User: The target is a Bacteroides large polyvalent protein-associated domain-containing protein, possibly just one domain of it.

Target sequence: MNKMTKNNIAMINREPGFRYRLLSRLQSDCDYYLGNGNRCKKHLWAGDEQEQINLMIELHNSFGPDKKPEWLTMDEILEYRNKMVATT

Starting nanobody, numbered sequentially along the chain: QVKLEESGGGLVQAGGSLRLSCAASGSISSNDAMGWFRQAPGKEREFVADIRLGTGYTYYADSVKGRFTIYRDNYKNTVYLQMNSLKPEDTAVYYCNALQKSLAALYWGQGTQVTVSS

In silico complex, binder last:
């Protein structure tokens, strides 16, 4: 059962410009992590793979359908999850 | 506090080039990111490019990939946006920004106008 953290609640209540900017940084961190960052989680904004993805999902969901960033889809966020979060 | 000063905007014909500069003053560190957003009249601000200061890692919106390059001077707190093959749809006010990780704080510059004529 996934619960939204107090930090994530605070982030999704920030003004839209902040949320867009943070989401772009979160994506950039994921790309680095999967590439030249050699899967080092300390380079992630959230410091943890699952927490990074959870924040991206919550931020993306915080925008209405007509306000979603054109440069990032939910499907792409879920692809980051598949690549970054281990299944056991 | 971080202050951001953009420069380099102007009028250019389609196919031309411009280089924007953003000088940062105040507390900025390797954990922070700087980037560019733009806003055309009647539209929301949209992401253009981002650079992670510590690693130098860059990220671009699809609409500008291959045409725009963001980079940093290693000896200054200045970030540049090289804009090549400019199109009329690139016309906008370009805003530099800094996202400071330690305080989760976002700073914006005043904006610089880029106008691309056909």
């Amino acid at each position: 059962m996934n619960k939204m953290t107090k930090n994530n609640i605070a982030m999704i209540n920030r003004e839209p410009g902040f949320r867009y900017r943070l989401l772009s940084r979160l994506q950039s961190d994921c790309d680095y992590y999967l590439g030249n960052g050699n899967r080092c989680k300390k380079h992630l904004w959230a410091g943890d793979e699952q927490e990074q993805i959870n924040l991206m999902i919550e931020l993306h969901n915080s925008f209405g359908p007509d306000k979603k960033p054109e440069w990032l889809t939910m499907d792409e966020i879920l692809e980051y999850r598949n690549k970054m979060v281990a299944t056991t | 506090q971080v202050k951001l000063e953009e420069s380099g905007g102007g009028l250019v014909q389609a196919g031309g080039s411009l280089r924007l500069s953003c000088a940062a003053s105040g507390s900025i560190s390797s954990n922070d990111a700087m980037g560019w957003f733009r806003q055309a009249p009647g539209k929301e601000r949209e992401f253009v490019a981002d650079i992670r200061l510590g690693t130098g890692y860059t990220y671009y919106a699809d609409s500008v990939k291959g045409r725009f390059t963001i980079y940093r001077d290693n000896y200054k707190n200045t970030v540049y946006l090289q804009m090549n093959s400019l199109k009329p749809e690139d016309t906008a006010v370009y805003y530099c920004n800094a996202l400071q990780k330690s305080l989760a704080a976002l700073y914006w510059g005043q904006g610089t106008q880029v106008t691309v004529s056909s």

Model: All structures and binding effects here are computed estimates, untested by experiment.

User: The first mutant is p.Ala33Asp, in the binder's CDR1, where alanine rests against target Arg25. Is it predicted to improve on the incumbent, the best design so far?

Model: No, they are roughly equal, so the starting design stays. Asp33 keeps the contact and adds a salt bridge to Arg25. The cost of stripping water from the charges may cancel the gain.

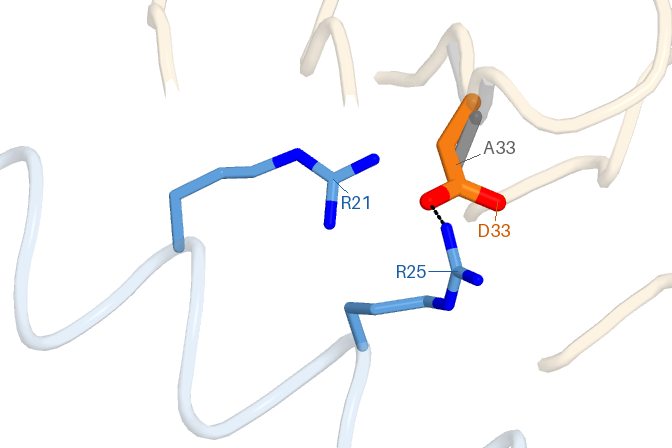
The p.Ala33Asp change near target Arg21 and Arg25, with the old side chain gray, the new one orange and target residues blue. Throughout, dashed lines are the polar contacts of just the one model drawn; the description keeps to bonds found in a majority of the models.

User: Next is p.Gly35Glu + p.Lys101Trp. Gly35 in CDR1 grazes target Arg21, and Lys101 in CDR3 lies against target Trp45. Is this a predicted upgrade?

Model: No, it's a large downgrade, with no reliable modelled pose. Either larger side chain could crowd the interface, but the pair doesn't reveal which is responsible.

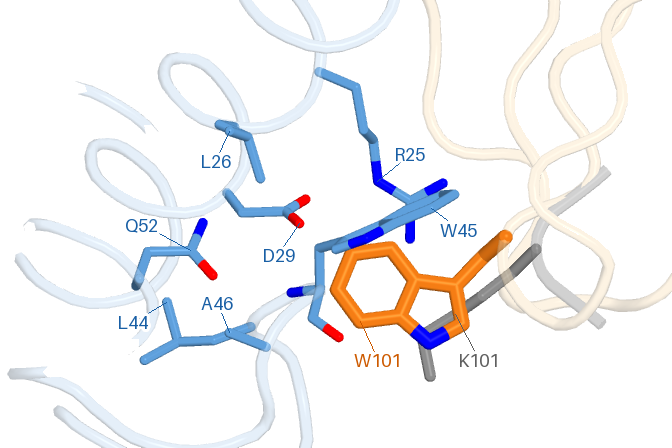
The p.Lys101Trp change, overlaid on the incumbent's pose, near target Arg25, Leu44 and Trp45.

User: Binder Asn31, in CDR1, makes a backbone hydrogen bond to target Arg25. Is p.Asn31His predicted to bind worse?

Model: No, it is about equivalent, and the incumbent stays. His31 keeps that bond, which needs no particular side chain. Contacts appear elsewhere, including a hydrogen bond from binder Asp50 to target Ser28, without a net gain.

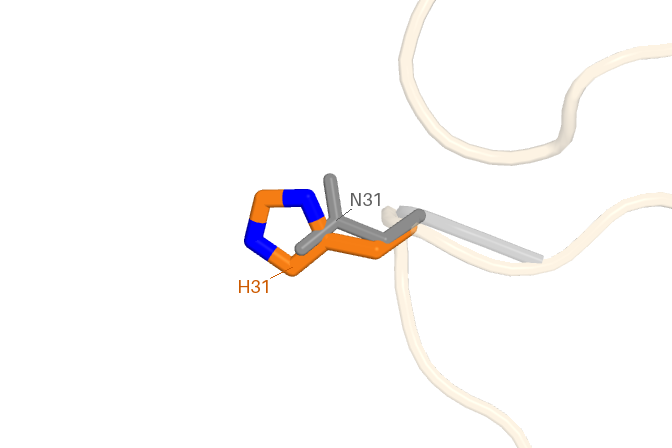
The p.Asn31His change, with no target residue close enough to draw.

User: In p.Tyr57Thr + p.Leu106Phe, the CDR2 tyrosine being replaced touches target Asp31 and Tyr32, and the CDR3 leucine touches target Phe18 and Arg21. Is an improvement expected?

Model: No, a big step backward: the complex cannot be modelled with confidence. One change removes a ring and the other adds one, and this mutant alone can't separate their effects.

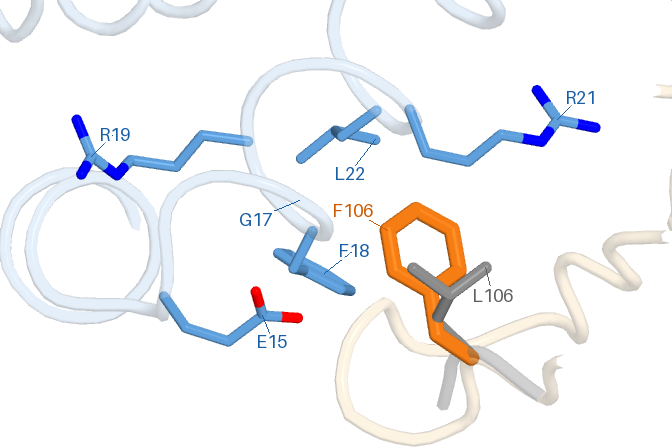
The p.Leu106Phe change, overlaid on the incumbent's pose, near target Gly17, Phe18 and Arg21.

User: Is p.Lys101Ser, at the CDR3 lysine lying against target Trp45, an upgrade for predicted binding?

Model: No, it's a severe downgrade, with no dependable pose. Lysine's long, flexible chain may cover the tryptophan ring in a way that serine is too short to match.

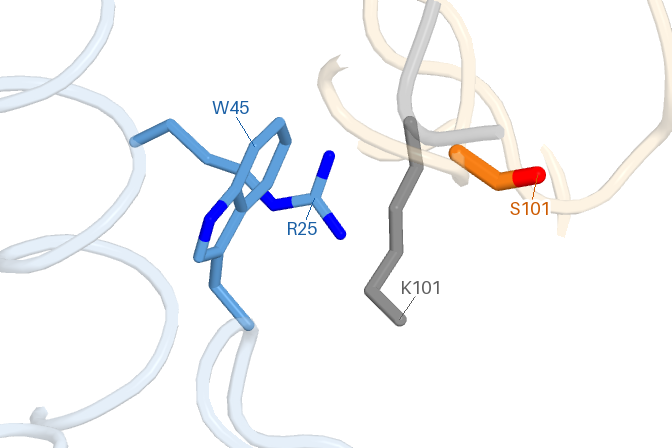
The p.Lys101Ser change, overlaid on the incumbent's pose, near target Arg25 and Trp45.

User: Back at binder Asn31, with its backbone bond to target Arg25, is p.Asn31Tyr worse in the predictions?

Model: Yes, far worse, and its placement is uncertain. The contacts don't explain this, since histidine is tolerated here. The larger ring might disturb CDR1 itself.

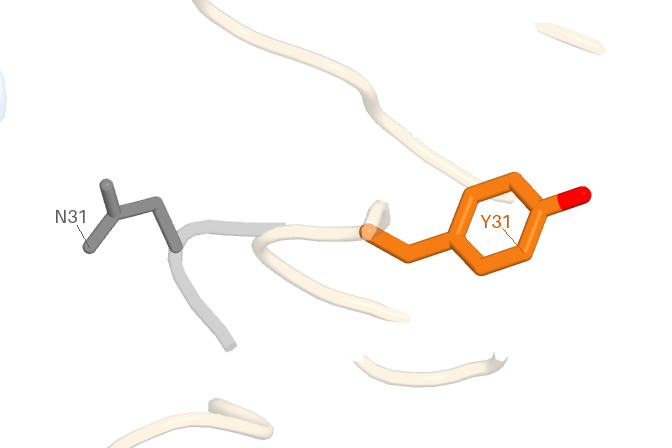
The p.Asn31Tyr change, overlaid on the incumbent's pose, with no target residue close enough to draw.

User: Take p.Tyr57Ala, at the CDR2 ring touching target Asp31 and Tyr32. Is it predicted to be an improvement?

Model: No, it is roughly equal and isn't kept. Ala57 still reaches Tyr32 but loses Asp31, while binder Asp50 gains a hydrogen bond to target Ser28. The ring appears dispensable.

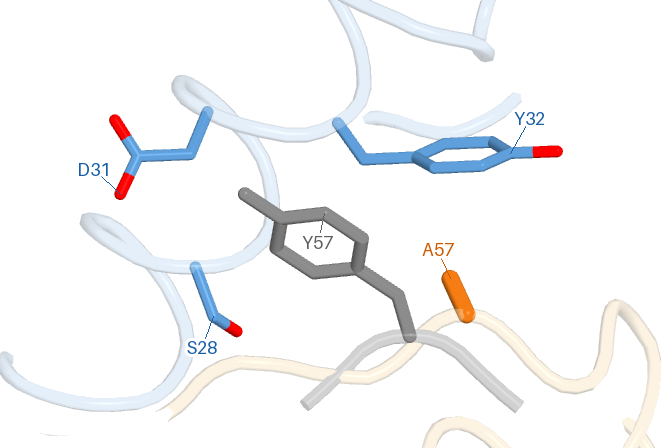
The p.Tyr57Ala change near target Ser28, Asp31 and Tyr32.

User: Now p.Leu106Phe comes alone, replacing the CDR3 leucine against target Phe18 and Arg21. Is that a predicted upgrade?

Model: No, it's a steep downgrade, without a trustworthy pose. A rigid ring probably doesn't fit against this stretch of target helix. This change would be enough to account for the earlier result with p.Tyr57Thr.

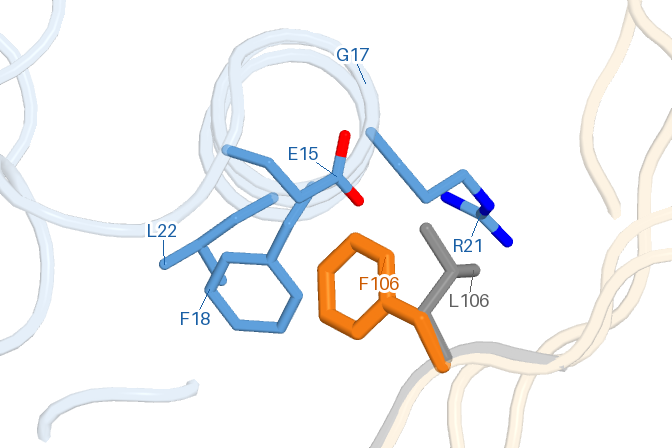
The p.Leu106Phe change, overlaid on the incumbent's pose, near target Glu15, Phe18 and Arg21.

User: Binder Gly35 only brushes target Arg21. Is p.Gly35Met expected to bind worse?

Model: Yes, much worse, and no convincing complex emerges. Both methionine and, in a double mutant, glutamate fare badly here, which suggests there is little room for a long side chain.

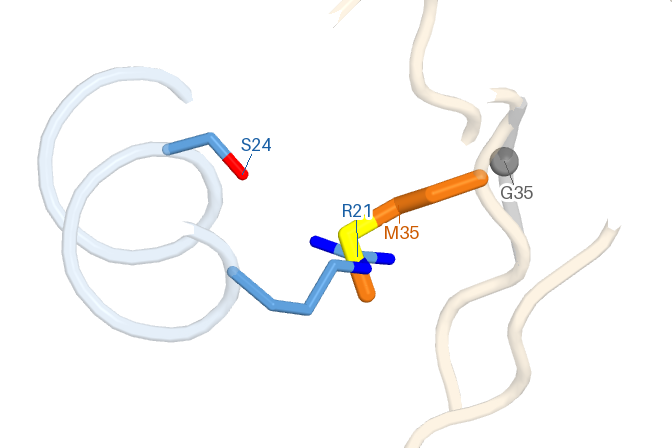
The p.Gly35Met change, overlaid on the incumbent's pose, near target Arg21 and Ser24.

User: Asn97 in CDR3 touches and hydrogen-bonds to target Arg21. Is p.Asn97Asp a predicted improvement?

Model: No, it is about level, so asparagine stays. Asp97 keeps the packing and swaps the hydrogen bond for a salt bridge. Arg21 already pairs with binder Asp50, so a second acid may add little.

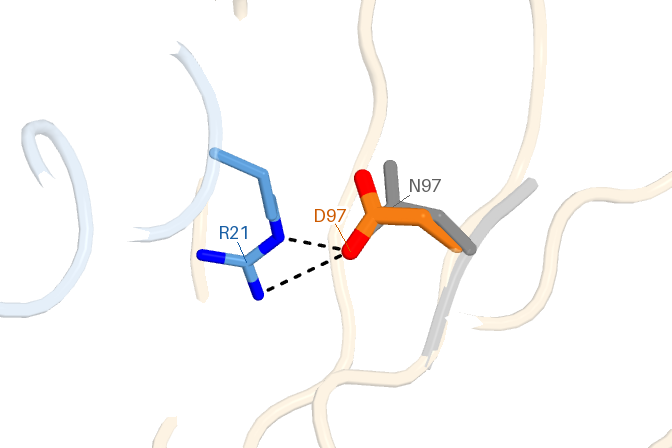
The p.Asn97Asp change beside target Arg21.

User: Is p.Ala33Glu, at the CDR1 alanine resting on target Arg25, an upgrade in the predictions?

Model: No, it's a sideways move and isn't kept. Glu33 forms a salt bridge to target Arg21 and gives up the packing on Arg25. Binder Ala104 gains contact with target Trp45, while binder Phe47 loses target Trp71. The gains and losses seem to cancel.

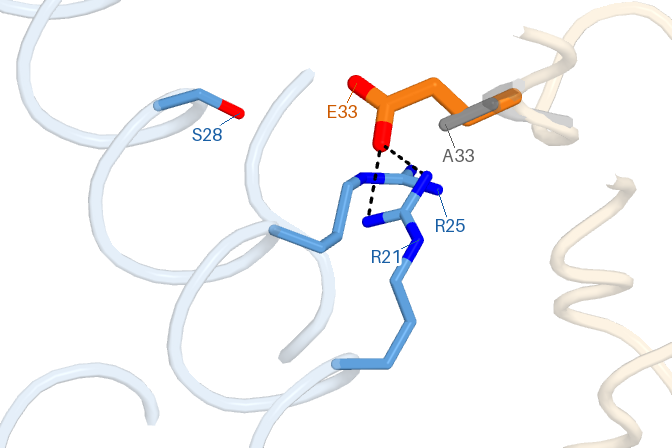
The p.Ala33Glu change near target Arg21, Arg25 and Ser28.

User: At that same alanine against target Arg25, is p.Ala33Phe predicted to be worse?

Model: Yes, far worse, with no credible pose. The site accepts alanine and both acids, so a bulky ring with no charge to offer the arginines probably just crowds them.

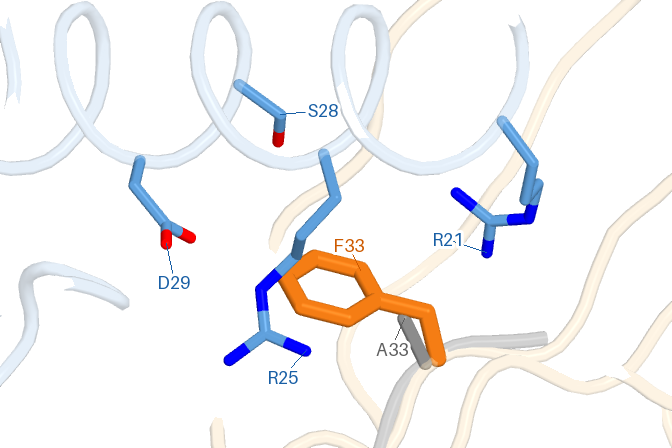
The p.Ala33Phe change, overlaid on the incumbent's pose, near target Arg21, Arg25 and Asp29.

User: Consider p.Ala33Tyr + p.Leu99Glu. Binder Ala33 touches target Arg25, and Leu99 in CDR3 nestles among target Phe18, Arg21, Leu22, Arg25 and Trp45. Is an improvement predicted?

Model: No, a major step backward, leaving the pose unresolved. Tyrosine may crowd position 33 as phenylalanine seems to, and glutamate would put a charge in a largely greasy pocket. Neither can be singled out.

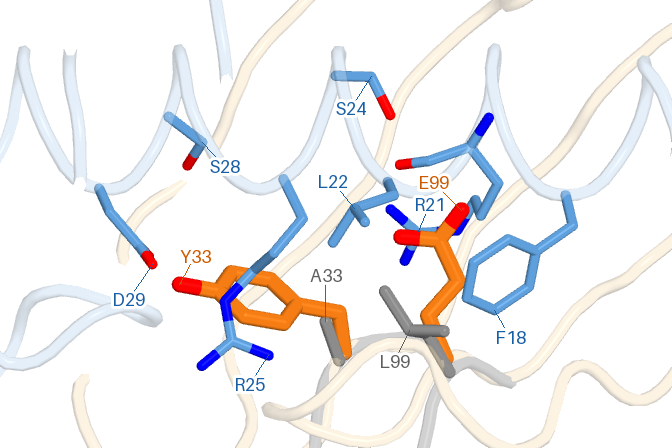
The p.Ala33Tyr + p.Leu99Glu changes, overlaid on the incumbent's pose, near target Phe18, Arg21, Leu22 and Arg25.

User: What about p.Leu99Arg alone, in that pocket around target Phe18, Leu22 and Trp45? Is it a predicted upgrade?

Model: No, it's a large downgrade, and the binder has no well-defined position. Arginine likely fits the leucine's space poorly, and it brings positive charge close to target Arg21 and Arg25.

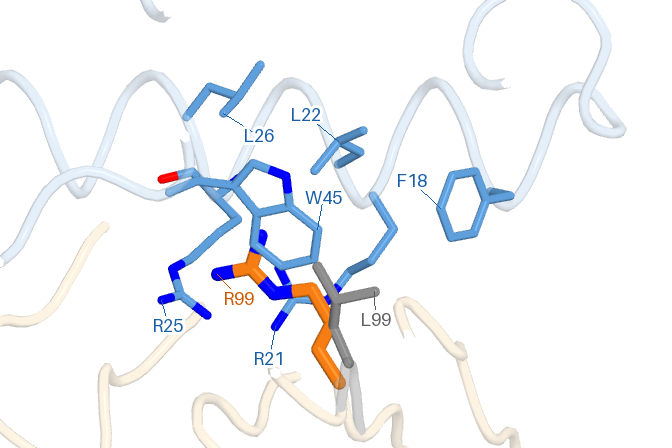
The p.Leu99Arg change, overlaid on the incumbent's pose, near target Phe18, Arg21, Arg25 and Trp45.

User: Binder Leu106 sits against target Phe18 and Arg21. Is p.Leu106Val predicted to bind worse?

Model: No, it is far better and becomes the incumbent. Val106 keeps both contacts. In the framework, binder Phe37 now also reaches target Ser24 and Trp71, and binder Lys43 forms a salt bridge with target Glu70. A smaller side chain may let the whole binder settle closer, which fits the poor result for phenylalanine.

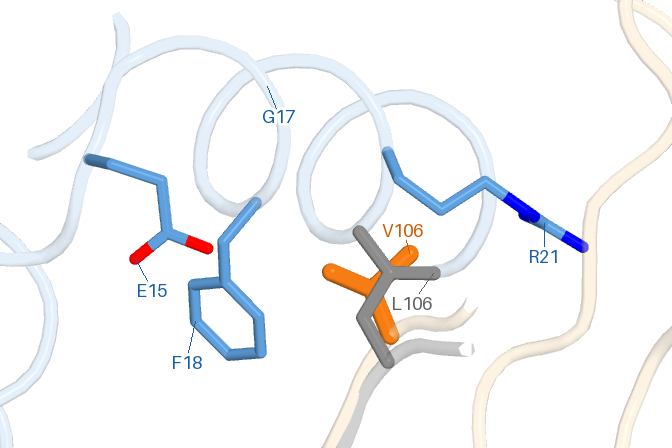
The p.Leu106Val change near target Gly17, Phe18 and Arg21.

User: In this incumbent, Ala104 in CDR3 makes a backbone hydrogen bond to target Arg14. Is p.Ala104Leu an expected improvement?

Model: Yes, an improvement, carried forward alongside Val106. Leu104 preserves the bond and reaches target Trp45. The longer side chain probably helps by burying more of that hydrophobic ring.

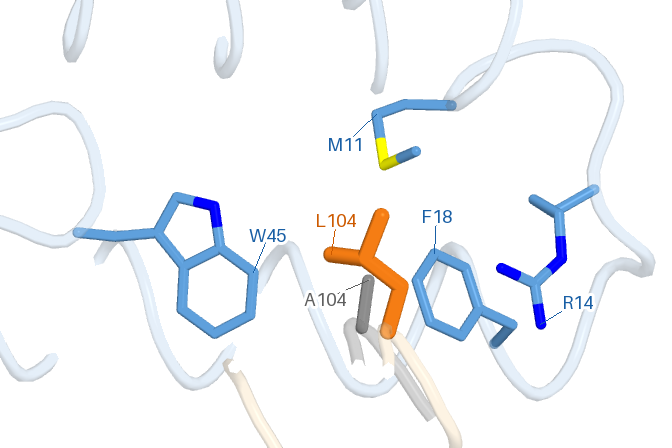
The p.Ala104Leu change near target Met11, Arg14, Phe18 and Trp45.

User: Next is p.Ile28Leu + p.Tyr59Phe. Ile28 in CDR1 has no consistent target contact. Tyr59 in CDR2 lies on target Gln27, Ser28 and Asp31 and hydrogen-bonds to Gln27. Is this a predicted upgrade?

Model: Yes, it's an upgrade, and both changes join the incumbent. Phe59 keeps all three packing contacts without the hydrogen bond, and Leu28 still makes no regular contact. The ring seems to matter more than its hydroxyl, but the contacts don't explain the gain, and neither change can take the credit alone.

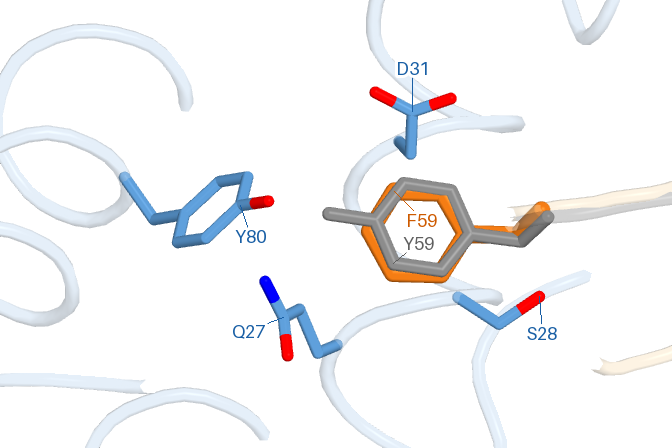
The p.Tyr59Phe change near target Gln27, Ser28, Asp31 and Tyr80.

User: Then comes p.Ala33Glu + p.Arg52Ser. Binder Ala33 now just skims target Arg21 and Arg25. Arg52 in CDR2 lies against target Arg25 despite their like charges, forms a salt bridge with target Asp29 and hydrogen-bonds to the backbone of target His43. Is the mutant predicted to be worse?

Model: Yes, far worse, with no reliable pose, so the incumbent stands. Serine is uncharged and probably too short to replace Arg52's links, making it the likelier cause. However, Glu33 was neutral only in the starting design and could behave differently here.

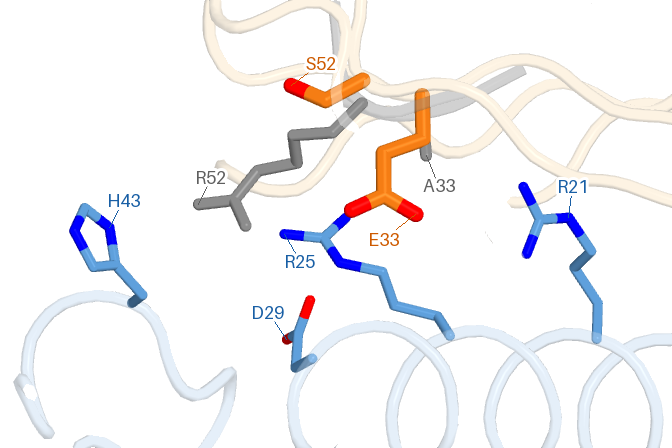
The p.Ala33Glu + p.Arg52Ser changes, overlaid on the incumbent's pose, near target Arg21, Arg25, Asp29 and His43.

User: Binder Leu99 still contacts target Phe18, Arg21, Leu22, Arg25 and Trp45. Is p.Leu99Tyr predicted to be an improvement?

Model: No, a big step backward, with no confidently modelled complex. Tyrosine fares badly like the charged replacements, suggesting that this pocket needs leucine's compact, nonpolar shape.

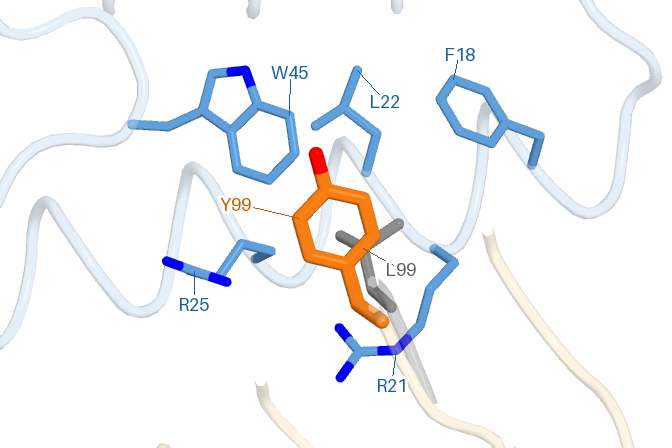
The p.Leu99Tyr change, overlaid on the incumbent's pose, near target Phe18, Leu22 and Trp45.

User: Which design is best overall?

Model: The incumbent, carrying p.Ile28Leu + p.Tyr59Phe + p.Ala104Leu + p.Leu106Val. It is predicted to bind far better than the start, and its interface is modelled with confidence.

Final sequence: QVKLEESGGGLVQAGGSLRLSCAASGSLSSNDAMGWFRQAPGKEREFVADIRLGTGYTFYADSVKGRFTIYRDNYKNTVYLQMNSLKPEDTAVYYCNALQKSLLAVYWGQGTQVTVSS

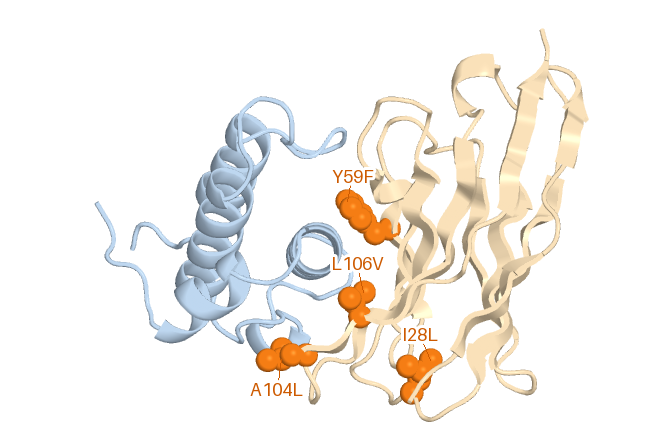
The whole final complex, with the target pale blue, the binder pale orange and side chains that differ from the start as orange spheres.

User: What does this target want from a binder?

Model: The predictions favor well-sized hydrophobic side chains in CDR3: Leu99 in the pocket among target Phe18, Leu22 and Trp45, a small Val106 against Phe18 and Arg21, and Leu104 reaching Trp45. They also favor keeping the long Lys101 on that tryptophan.

Around this core, binder Asp50 and Asn97 engage target Arg21, and Arg52, seemingly worth keeping, links to target Asp29 and His43. Binder Phe59 covers target Gln27 and Ser28 without needing a hydroxyl, while the ring at binder position 57 appears optional. Framework Phe37 and Phe47 pack against target Ser24 and Trp71, though no mutant tests them.

The predictions disfavor aromatic rings at binder positions 33, 99 and 106, tyrosine at 31, long side chains at 35, charge at 99 and serine at 101. Extra acids aimed at the target's arginines form salt bridges without a predicted gain, so a good fit appears to count for more than added charge.